Fitting a nanobody to a DUF1566 domain

How does a binder cover a surface where acidic side chains, arginines and greasy patches lie side by side? Burying a charge without a partner is costly, yet nonpolar groups pack best away from water. This is the problem posed by a site on a DUF1566 domain-containing protein from Marinobacter.

Target sequence: MQKRFSALVMASAFTVLSASNVYAAPECKGESLTPDSQFTLMEDQVLDKKTELVWKRCAEGMSWNDGACAGEAAQLTYEEAIARYDEDGSGWRLPDSDELMGLRAGRAYASGCIHPALNTTAFPGEEQVGGYWSSTPSYMSGAATSVDFRNGAPSDGTQRSKPLRIRLVKNQ

Starting nanobody: EVQLVESGGGLVQAGGSLGLSCSASGLTFSKNQMGWYRQAPGKQREFVARIFRLGFTEYADTVKGRFTISRDNAKNTVYLQMNSLKPEDTAVYYCSSHTSRGTYYWGQGTLVTVSS

In silico complex, binder last:
């Protein structure tokens, strides 16, 4: 009845005694939410043709070097990020939560399949995988909205003091 | 003035289904993130579901697979279809709205009671 599961970055395994699924988390079937065809690569920048936004391909603190992002991503508190990058779109700025969610390539499901949460052609490098601040406030005191590209999950409960990565965006 | 008006709450037996709706006025609906939150007696308000202005959806783990959020921008309405209801889903359900930099707006809430 249930479609399993199935396509893998790593080998599937079955454990004999578990009544639960024993498979390694399979790769999700179907297209990425943000396929390569959505993006026009422009050296250190990328145009998202669906939203008409231009993104830095490297997280802040990293440097574009001949097709790759080198170095470590800076991690800032929410207030540091807002103070440094929160603009009205006249130049590079902190994305709002909807804009940041527009980059999500996939999200873990209850069925146990995993997409890469960020398109790796447009945004190369394992060092970019992590939590990112948006400019969007939260109704929860002391919190703001973030998106975690390890699993594609947004959160409106992330404490403002938590250091997270920054990805800058601008209007085309 | 922004107004959010929930409807569709009521009493339902466990295993049943219920559809909530929230009509919005006084805002540009298509530019707003819409959501559903709930608050059981003596508990904090908790996230249930949201739909981003770009159409992405997110669900609390406790409702994933059972609840579906949707929106109709032509009718300025957001919906929450709740299936396979459990007594633990008993709460006042609140509609929410905000822009990317705006204040959160809340409806008055609609009571959902799931009986054993």
């Amino acid at each position: 009845m249930q479609k399993r599961f199935s396509a893998l970055v790593m080998a599937s395994a079955f454990t004999v005694l578990s009544a639960s699924n024993v498979y390694a988390a399979p790769e999700c079937k179907g297209e990425s939410l943000t396929p390569d065809s959505q993006f026009t690569l422009m050296e250190d920048q990328v145009l998202d043709k669906k939203t008409e936004l231009v993104w830095k391909r490297c997280a802040e603190g990293m440097s574009w070097n001949d097709g790759a992002c080198a170095g470590e991503a800076a991690q800032l508190t929410y207030e540091e990020a807002i103070a440094r990058y929160d603009e009205d779109g006249s130049g590079w700025r902190l994305p709002d939560s909807d804009e940041l969610m527009g980059l999500r390539a996939g999200r873990a499901y209850a069925s146990g399949c995993i997409h890469p949460a960020l398109n790796t052609t447009a945004f190369p490098g394992e060092e970019q995988v992590g939590g990112y601040w948006s400019s969007t406030p939260s109704y929860m005191s002391g919190a703001a909205t973030s998106v975690d590209f390890r699993n594609g999950a947004p959160s409106d409960g992330t404490q403002r003091s938590k250091p997270l990565r920054i990805r800058l965006v601008k209007n085309q | 003035e922004v107004q959010l008006v929930e409807s569709g709450g009521g009493l339902v037996q466990a295993g049943g289904s219920l559809g909530l709706s929230c009509s919005a006025s006084g805002l540009t609906f298509s530019k707003n993130q819409m959501g559903w939150y709930r608050q059981a007696p003596g508990k904090q308000r908790e996230f249930v579901a949201r739909i981003f202005r770009l159409g992405f959806t997110e669900y609390a783990d406790t409702v994933k697979g059972r609840f579906t959020i949707s929106r109709d921008n032509a009718k300025n309405t957001v919906y929450l279809q709740m299936n396979s209801l459990k007594p633990e889903d008993t709460a006042v359900y609140y509609c929410s709205s905000h822009t990317s930099r705006g204040t959160y707006y809340w409806g008055q809430g609609t009571l959902v009671t799931v009986s054993s």

All structures and binding outcomes here come from computer prediction, and none is measured. Numbering runs sequentially along each chain, without an antibody scheme. Substitutions are always in the binder, and each mutant is compared with the incumbent, the best design so far.

At the start, the binder's CDR2 loop meets the target's helix around D98 and M101, while CDR3 and the framework rest against a target loop bearing Y139.

1. What happens with R50F and F52W in CDR2 and R101L in CDR3? Result: The mutant is predicted to destabilize the complex greatly, and no reliable pose emerges. In the incumbent, R50 and R101 form salt bridges with target D156 and D86, and F52 packs against target S97, D98, M101 and P154. Uncharged replacements cannot keep those bridges, and tryptophan may crowd the helix.

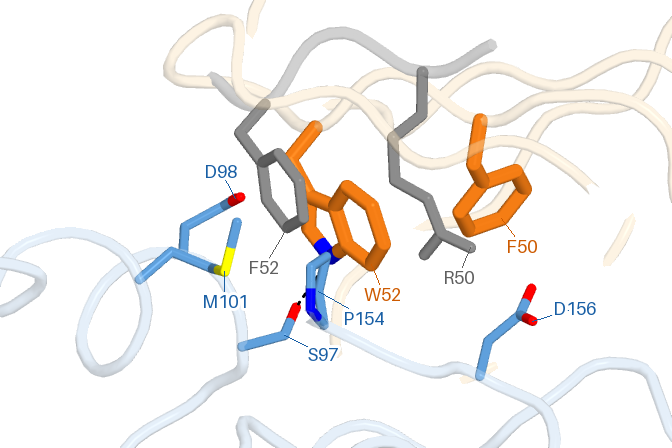
F52W and R50F near target S97, D98, M101, P154 and D156, with old side chains gray, new ones orange and target residues blue. Each close-up shows one of several predicted models, with close polar atoms joined by dashes; some don't hold up in repeat predictions, and the text doesn't count them.

2. How do H98F and Y104F fare in CDR3? Result: They are predicted to be very harmful, leaving the binding mode uncertain. H98 only grazes target T136, while Y104 lies against target S138 and Y139. Both substitutions keep a ring and remove polar atoms, and the contacts do not explain so large a loss.

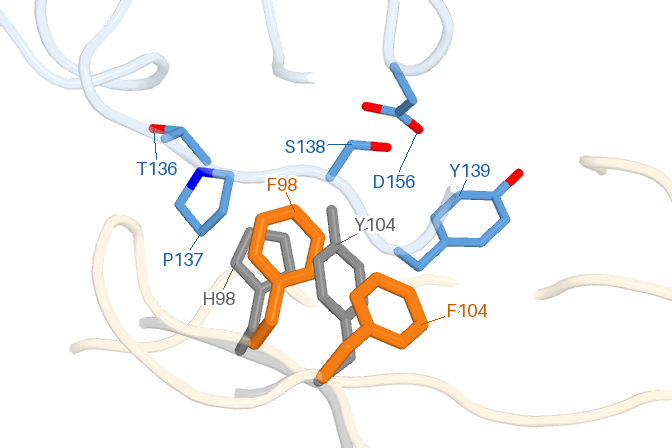
Y104F and H98F near target T136, P137, S138 and Y139.

3. What if H98F is paired with F52Y in CDR2? Result: This pair is predicted to be harmless but no help, so the incumbent stays. Y52 keeps target D98 and M101 while losing S97 and P154, and F98 finds no lasting partner. Both rings seem tolerated here.

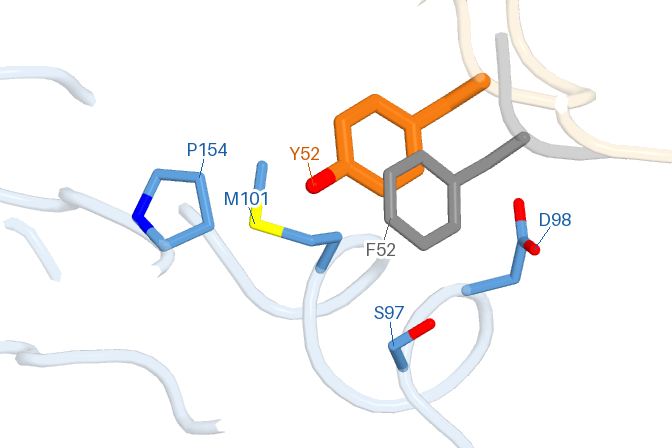
F52Y near target S97, D98, M101 and P154.

4. What do L54A, F56H and E58Q do to CDR2? Result: Strong destabilization is predicted, with no dependable pose. L54 merely brushes target D98, but F56 covers target M101 and G102, and E58 forms salt bridges with target R104 and R107. Glutamine keeps glutamate's shape without its charge, which may contribute, although the three effects cannot be separated.

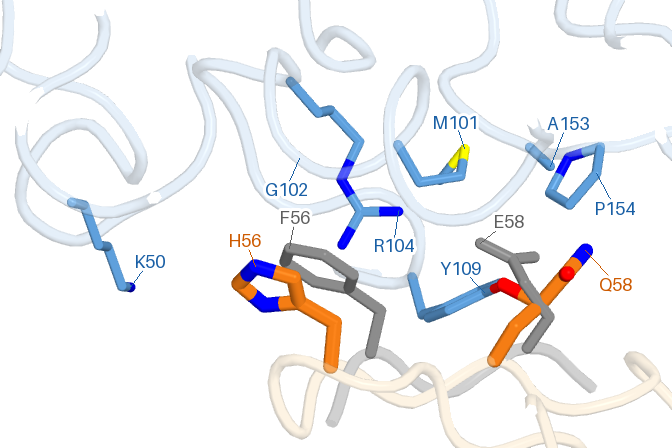
E58Q and F56H near target M101, G102, R104 and P154.

5. How about E58Y in CDR2 with Y104F in CDR3? Result: The combination is predicted to be harmful. Y58 gives up the arginine salt bridges and packs on target A153 and P154, while F104 keeps tyrosine's contacts. Binder Q33 gains contact with target D98, but binder R101 loses its bridge to target D86. The new packing apparently falls short in this setting.

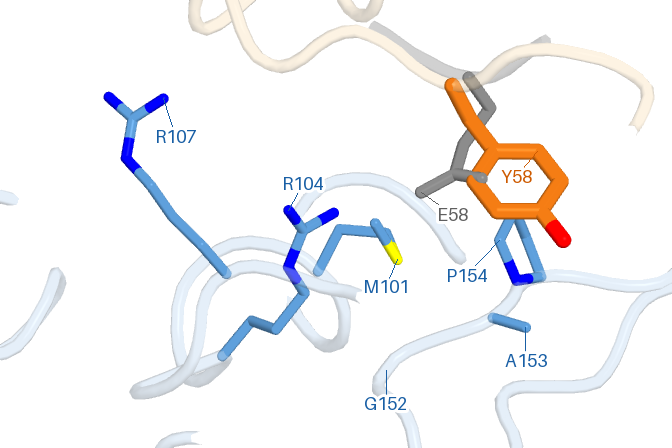
E58Y near target R104, R107, A153 and P154.

6. What follows from L54I in CDR2 and Y104G in CDR3? Result: The complex is predicted to be greatly destabilized, and the binder cannot be placed reliably. Glycine removes the whole ring that rests on target S138 and Y139. That is a likelier cause than reshaping the lightly engaged L54, though neither is tested alone.

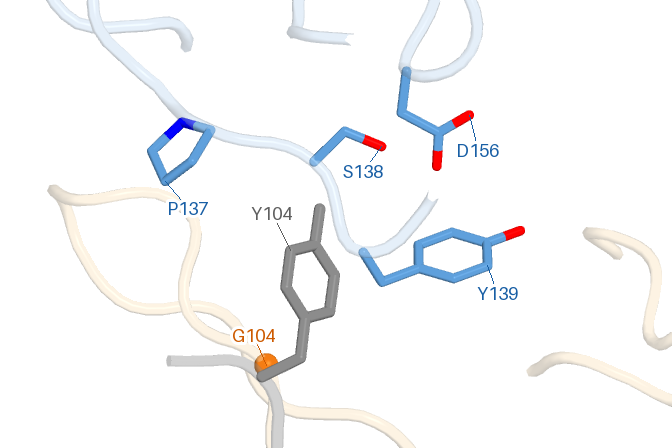
Y104G, laid onto the incumbent's pose, near target P137, S138 and Y139.

7. What of F56Y in CDR2 with Y104S in CDR3? Result: This mutant is predicted to be very harmful, again without a trustworthy pose. Serine is probably too small to cover target Y139, and the hydroxyl added at binder position 56 may fit poorly beside target M101 and G102.

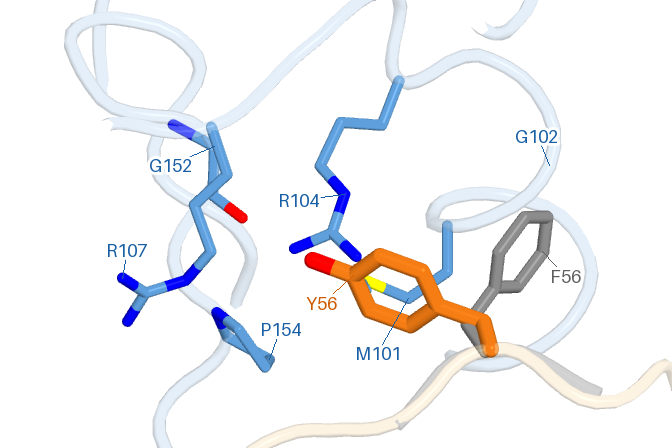
F56Y, laid onto the incumbent's pose, near target M101, G102 and R104.

8. How does the binder take R53K in CDR2 with H98N and R101Y in CDR3? Result: Severe destabilization is predicted, and the pose is unresolved. R53 bridges target D96 and D98, and lysine keeps the charge but lacks arginine's broad hydrogen-bonding head. R101Y also removes the charge facing target D86, while H98 has little contact to lose.

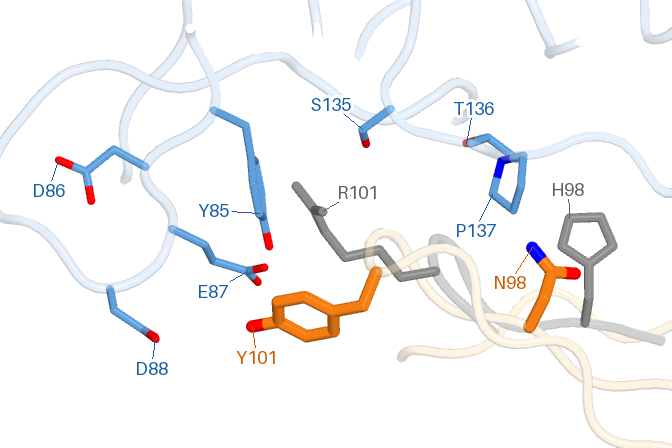
R101Y and H98N near target D86, T136 and P137.

9. What comes of L54M, F56N and E58M in CDR2? Result: They are predicted to be harmful, with no clear placement on the target. The ring over target M101 and the charge facing target R104 and R107 vanish together, and a flexible methionine at binder position 58 may not compensate.

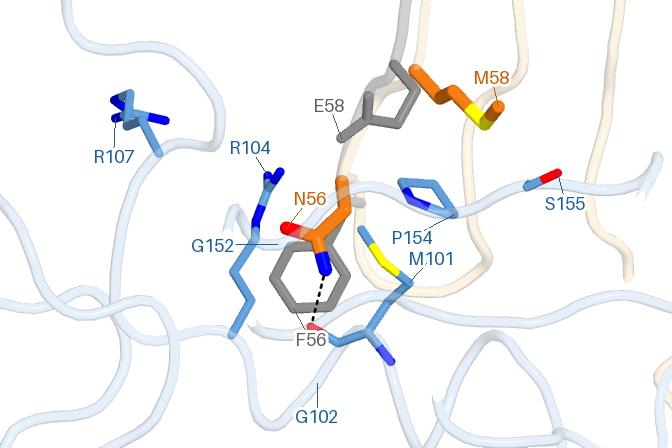
E58M and F56N near target M101, G102, R104 and R107.

10. What if F52Y and F56N in CDR2 are combined with Y104F in CDR3? Result: The trio is predicted to stabilize the complex greatly and becomes the incumbent. N56 trades ring packing for a hydrogen bond to the backbone of target M101, which it still touches. Y52 packs on target D98 and M101, and F104 on target Y139. Binder Q33 now hydrogen-bonds to target D98, and binder R53 gains a salt bridge to target E99. A better polar fit along the helix may explain the gain. Each substitution has already appeared in a mutant that brought no improvement, so context seems to matter.

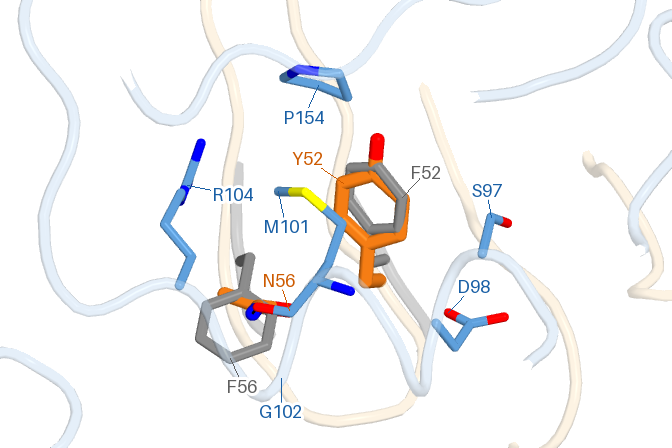
F52Y and F56N near target S97, D98, M101 and G102.

11. On this background, what do E58Y in CDR2 and H98F in CDR3 do? Result: They are predicted to be helpful, and both join the incumbent. Y58 exchanges the arginine salt bridges for packing on target R104, A153 and P154. F98 replaces histidine's hydrogen bond to the target P137 backbone with packing on target T136, Y139 and T145. Binder G102 gains a backbone hydrogen bond with target Y139, and binder L54 settles against target E99.

The broader packing seems to outweigh several costs. Binder R53 loses target E99, binder T57 and Y59 lose backbone hydrogen bonds to target R104 and Y109, and binder K64 approaches the like-charged target R104.

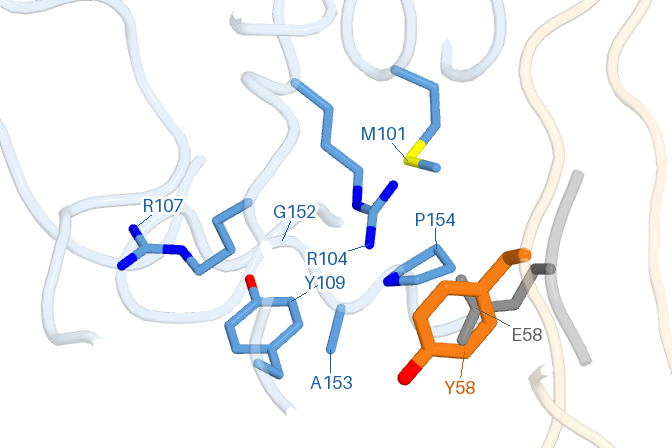
E58Y near target R104, R107, A153 and P154.

12. What is the effect of K31E in CDR1 and T99S in CDR3? Result: Both together are predicted to be harmless, with no gain, and are not kept. Position 31 has no persistent target contact with either charge, and serine skims target T136 just as threonine does.

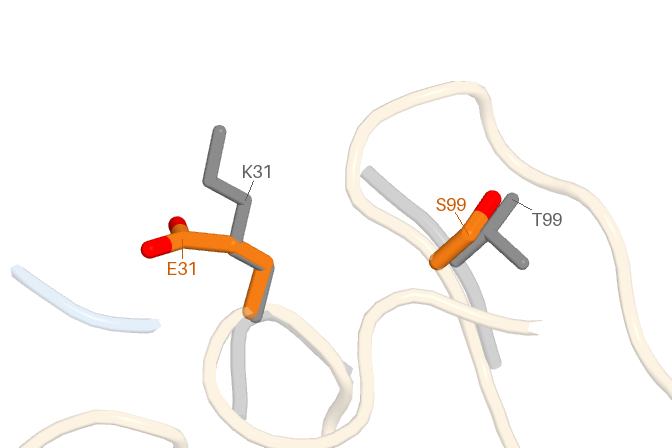
T99S and K31E, with no target residue close enough to draw.

13. And K31E with T57I in CDR2? Result: Predicted stability is essentially unchanged, so the incumbent stands. E31 again finds no partner, and either side chain at position 57 only brushes target R104, probably too lightly for polarity to matter.

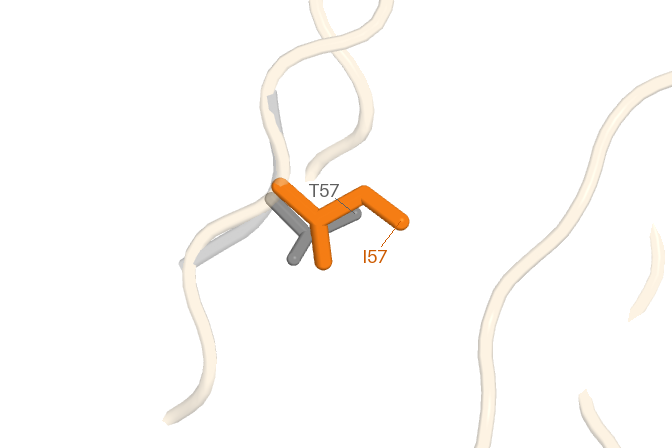
T57I, with no target residue close enough to draw.

14. What if N32Y in CDR1 accompanies K31E and T99S? Result: This mutant is predicted to be neither helpful nor harmful and is set aside. Like asparagine, the new ring makes no sustained target contact. The backbone hydrogen bond between binder G102 and target Y139 disappears without evident cost.

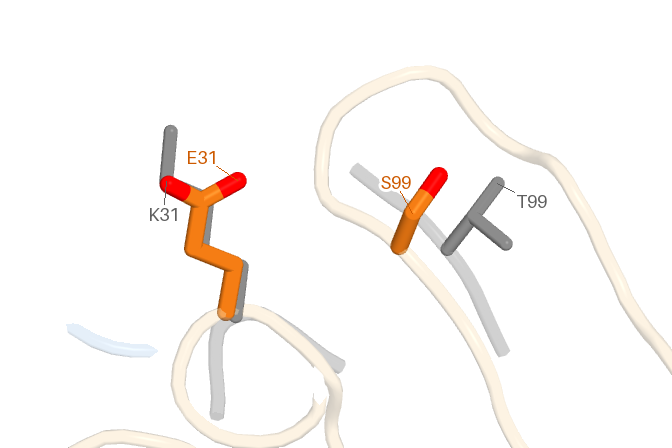
T99S and K31E, with no target residue close enough to draw.

15. How do Q33H in CDR1 and N56L and Y58M in CDR2 fare? Result: They are predicted to destabilize the complex greatly, and no convincing pose remains. Q33 hydrogen-bonds to target S97 and D98, which histidine may not reach in the same way. Leucine's side chain cannot bond to the target M101 backbone, and methionine lacks tyrosine's flat face.

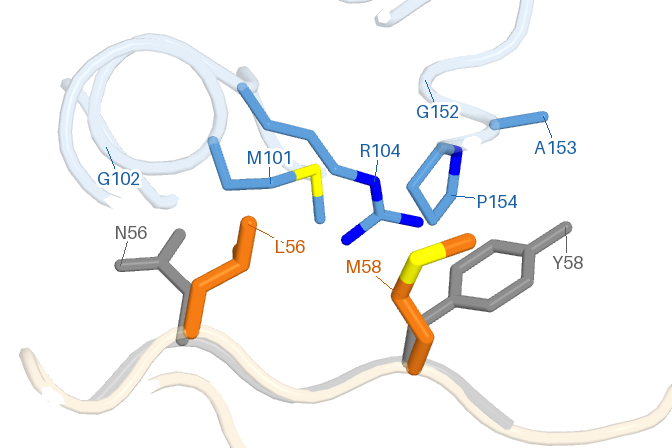
Y58M and N56L, laid onto the incumbent's pose, near target M101, R104, A153 and P154.

16. What about L54I and Y58V in CDR2? Result: The pair is predicted to be very harmful, leaving the pose in doubt. Valine is probably too short to span target R104, A153 and P154, and isoleucine's branching may disturb the packing on target E99.

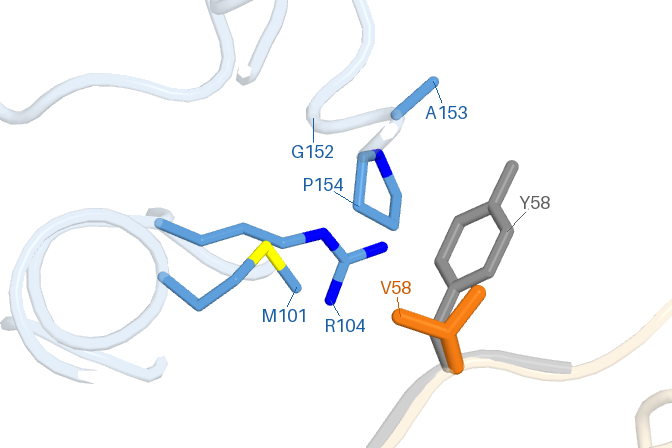
Y58V, laid onto the incumbent's pose, near target R104, A153 and P154.

17. What happens with Q33K in CDR1, N56F in CDR2 and F98W in CDR3? Result: Strong destabilization is predicted. K33 keeps a hydrogen bond to target S97 and forms a salt bridge with target D98. F56 packs on target T51, M101 and G102 but loses the backbone hydrogen bond, and W98 shifts from target T136 toward D156. Binder Y52 loses target P154, and binder G102 its bond to target Y139. The larger side chains may unseat their neighbours, despite the attractive new contacts.

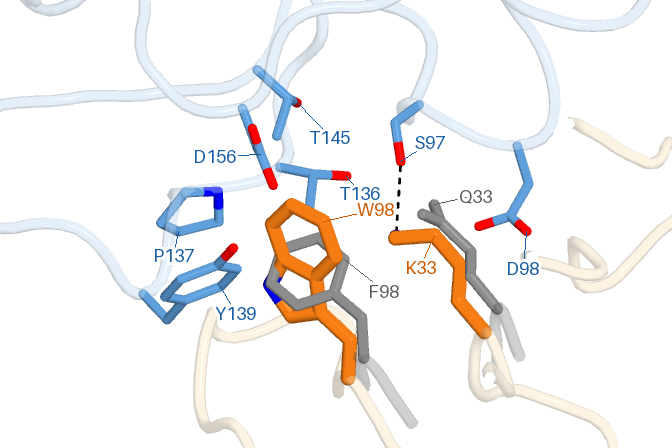
F98W and Q33K near target S97, D98, T136, Y139 and D156.

The best design overall is mutant 11, carrying F52Y, F56N, E58Y, H98F and Y104F. It is predicted to form a far more stable complex than the starting nanobody, with a confidently modelled interface.

Final nanobody: EVQLVESGGGLVQAGGSLGLSCSASGLTFSKNQMGWYRQAPGKQREFVARIYRLGNTYYADTVKGRFTISRDNAKNTVYLQMNSLKPEDTAVYYCSSFTSRGTFYWGQGTLVTVSS

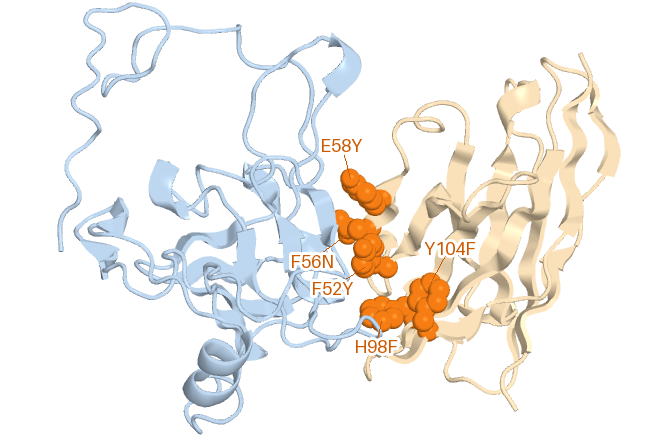
The final complex, with the target pale blue, the binder pale orange and side chains that differ from the start as orange spheres.

What does this target want? The predictions favor polar partners for its acidic residues and helix: binder R50 for target D156, R53 for target D96 and D98, Q33 for target S97 and D98, and N56 for the target M101 backbone. Around these they favor aromatic rings: binder Y52 on target D98, M101 and P154, Y58 on target R104, A153 and P154, and F98 and F104 against target Y139.

They disfavor mutants that replace R50 or R53, put a small residue at 104, put methionine or valine at 58, or enlarge 33, 56 and 98 together. The substitutions tried at binder positions 31, 32, 57 and 99 make little predicted difference. Because substitutions always come in groups, these preferences apply most safely to the combination as a whole.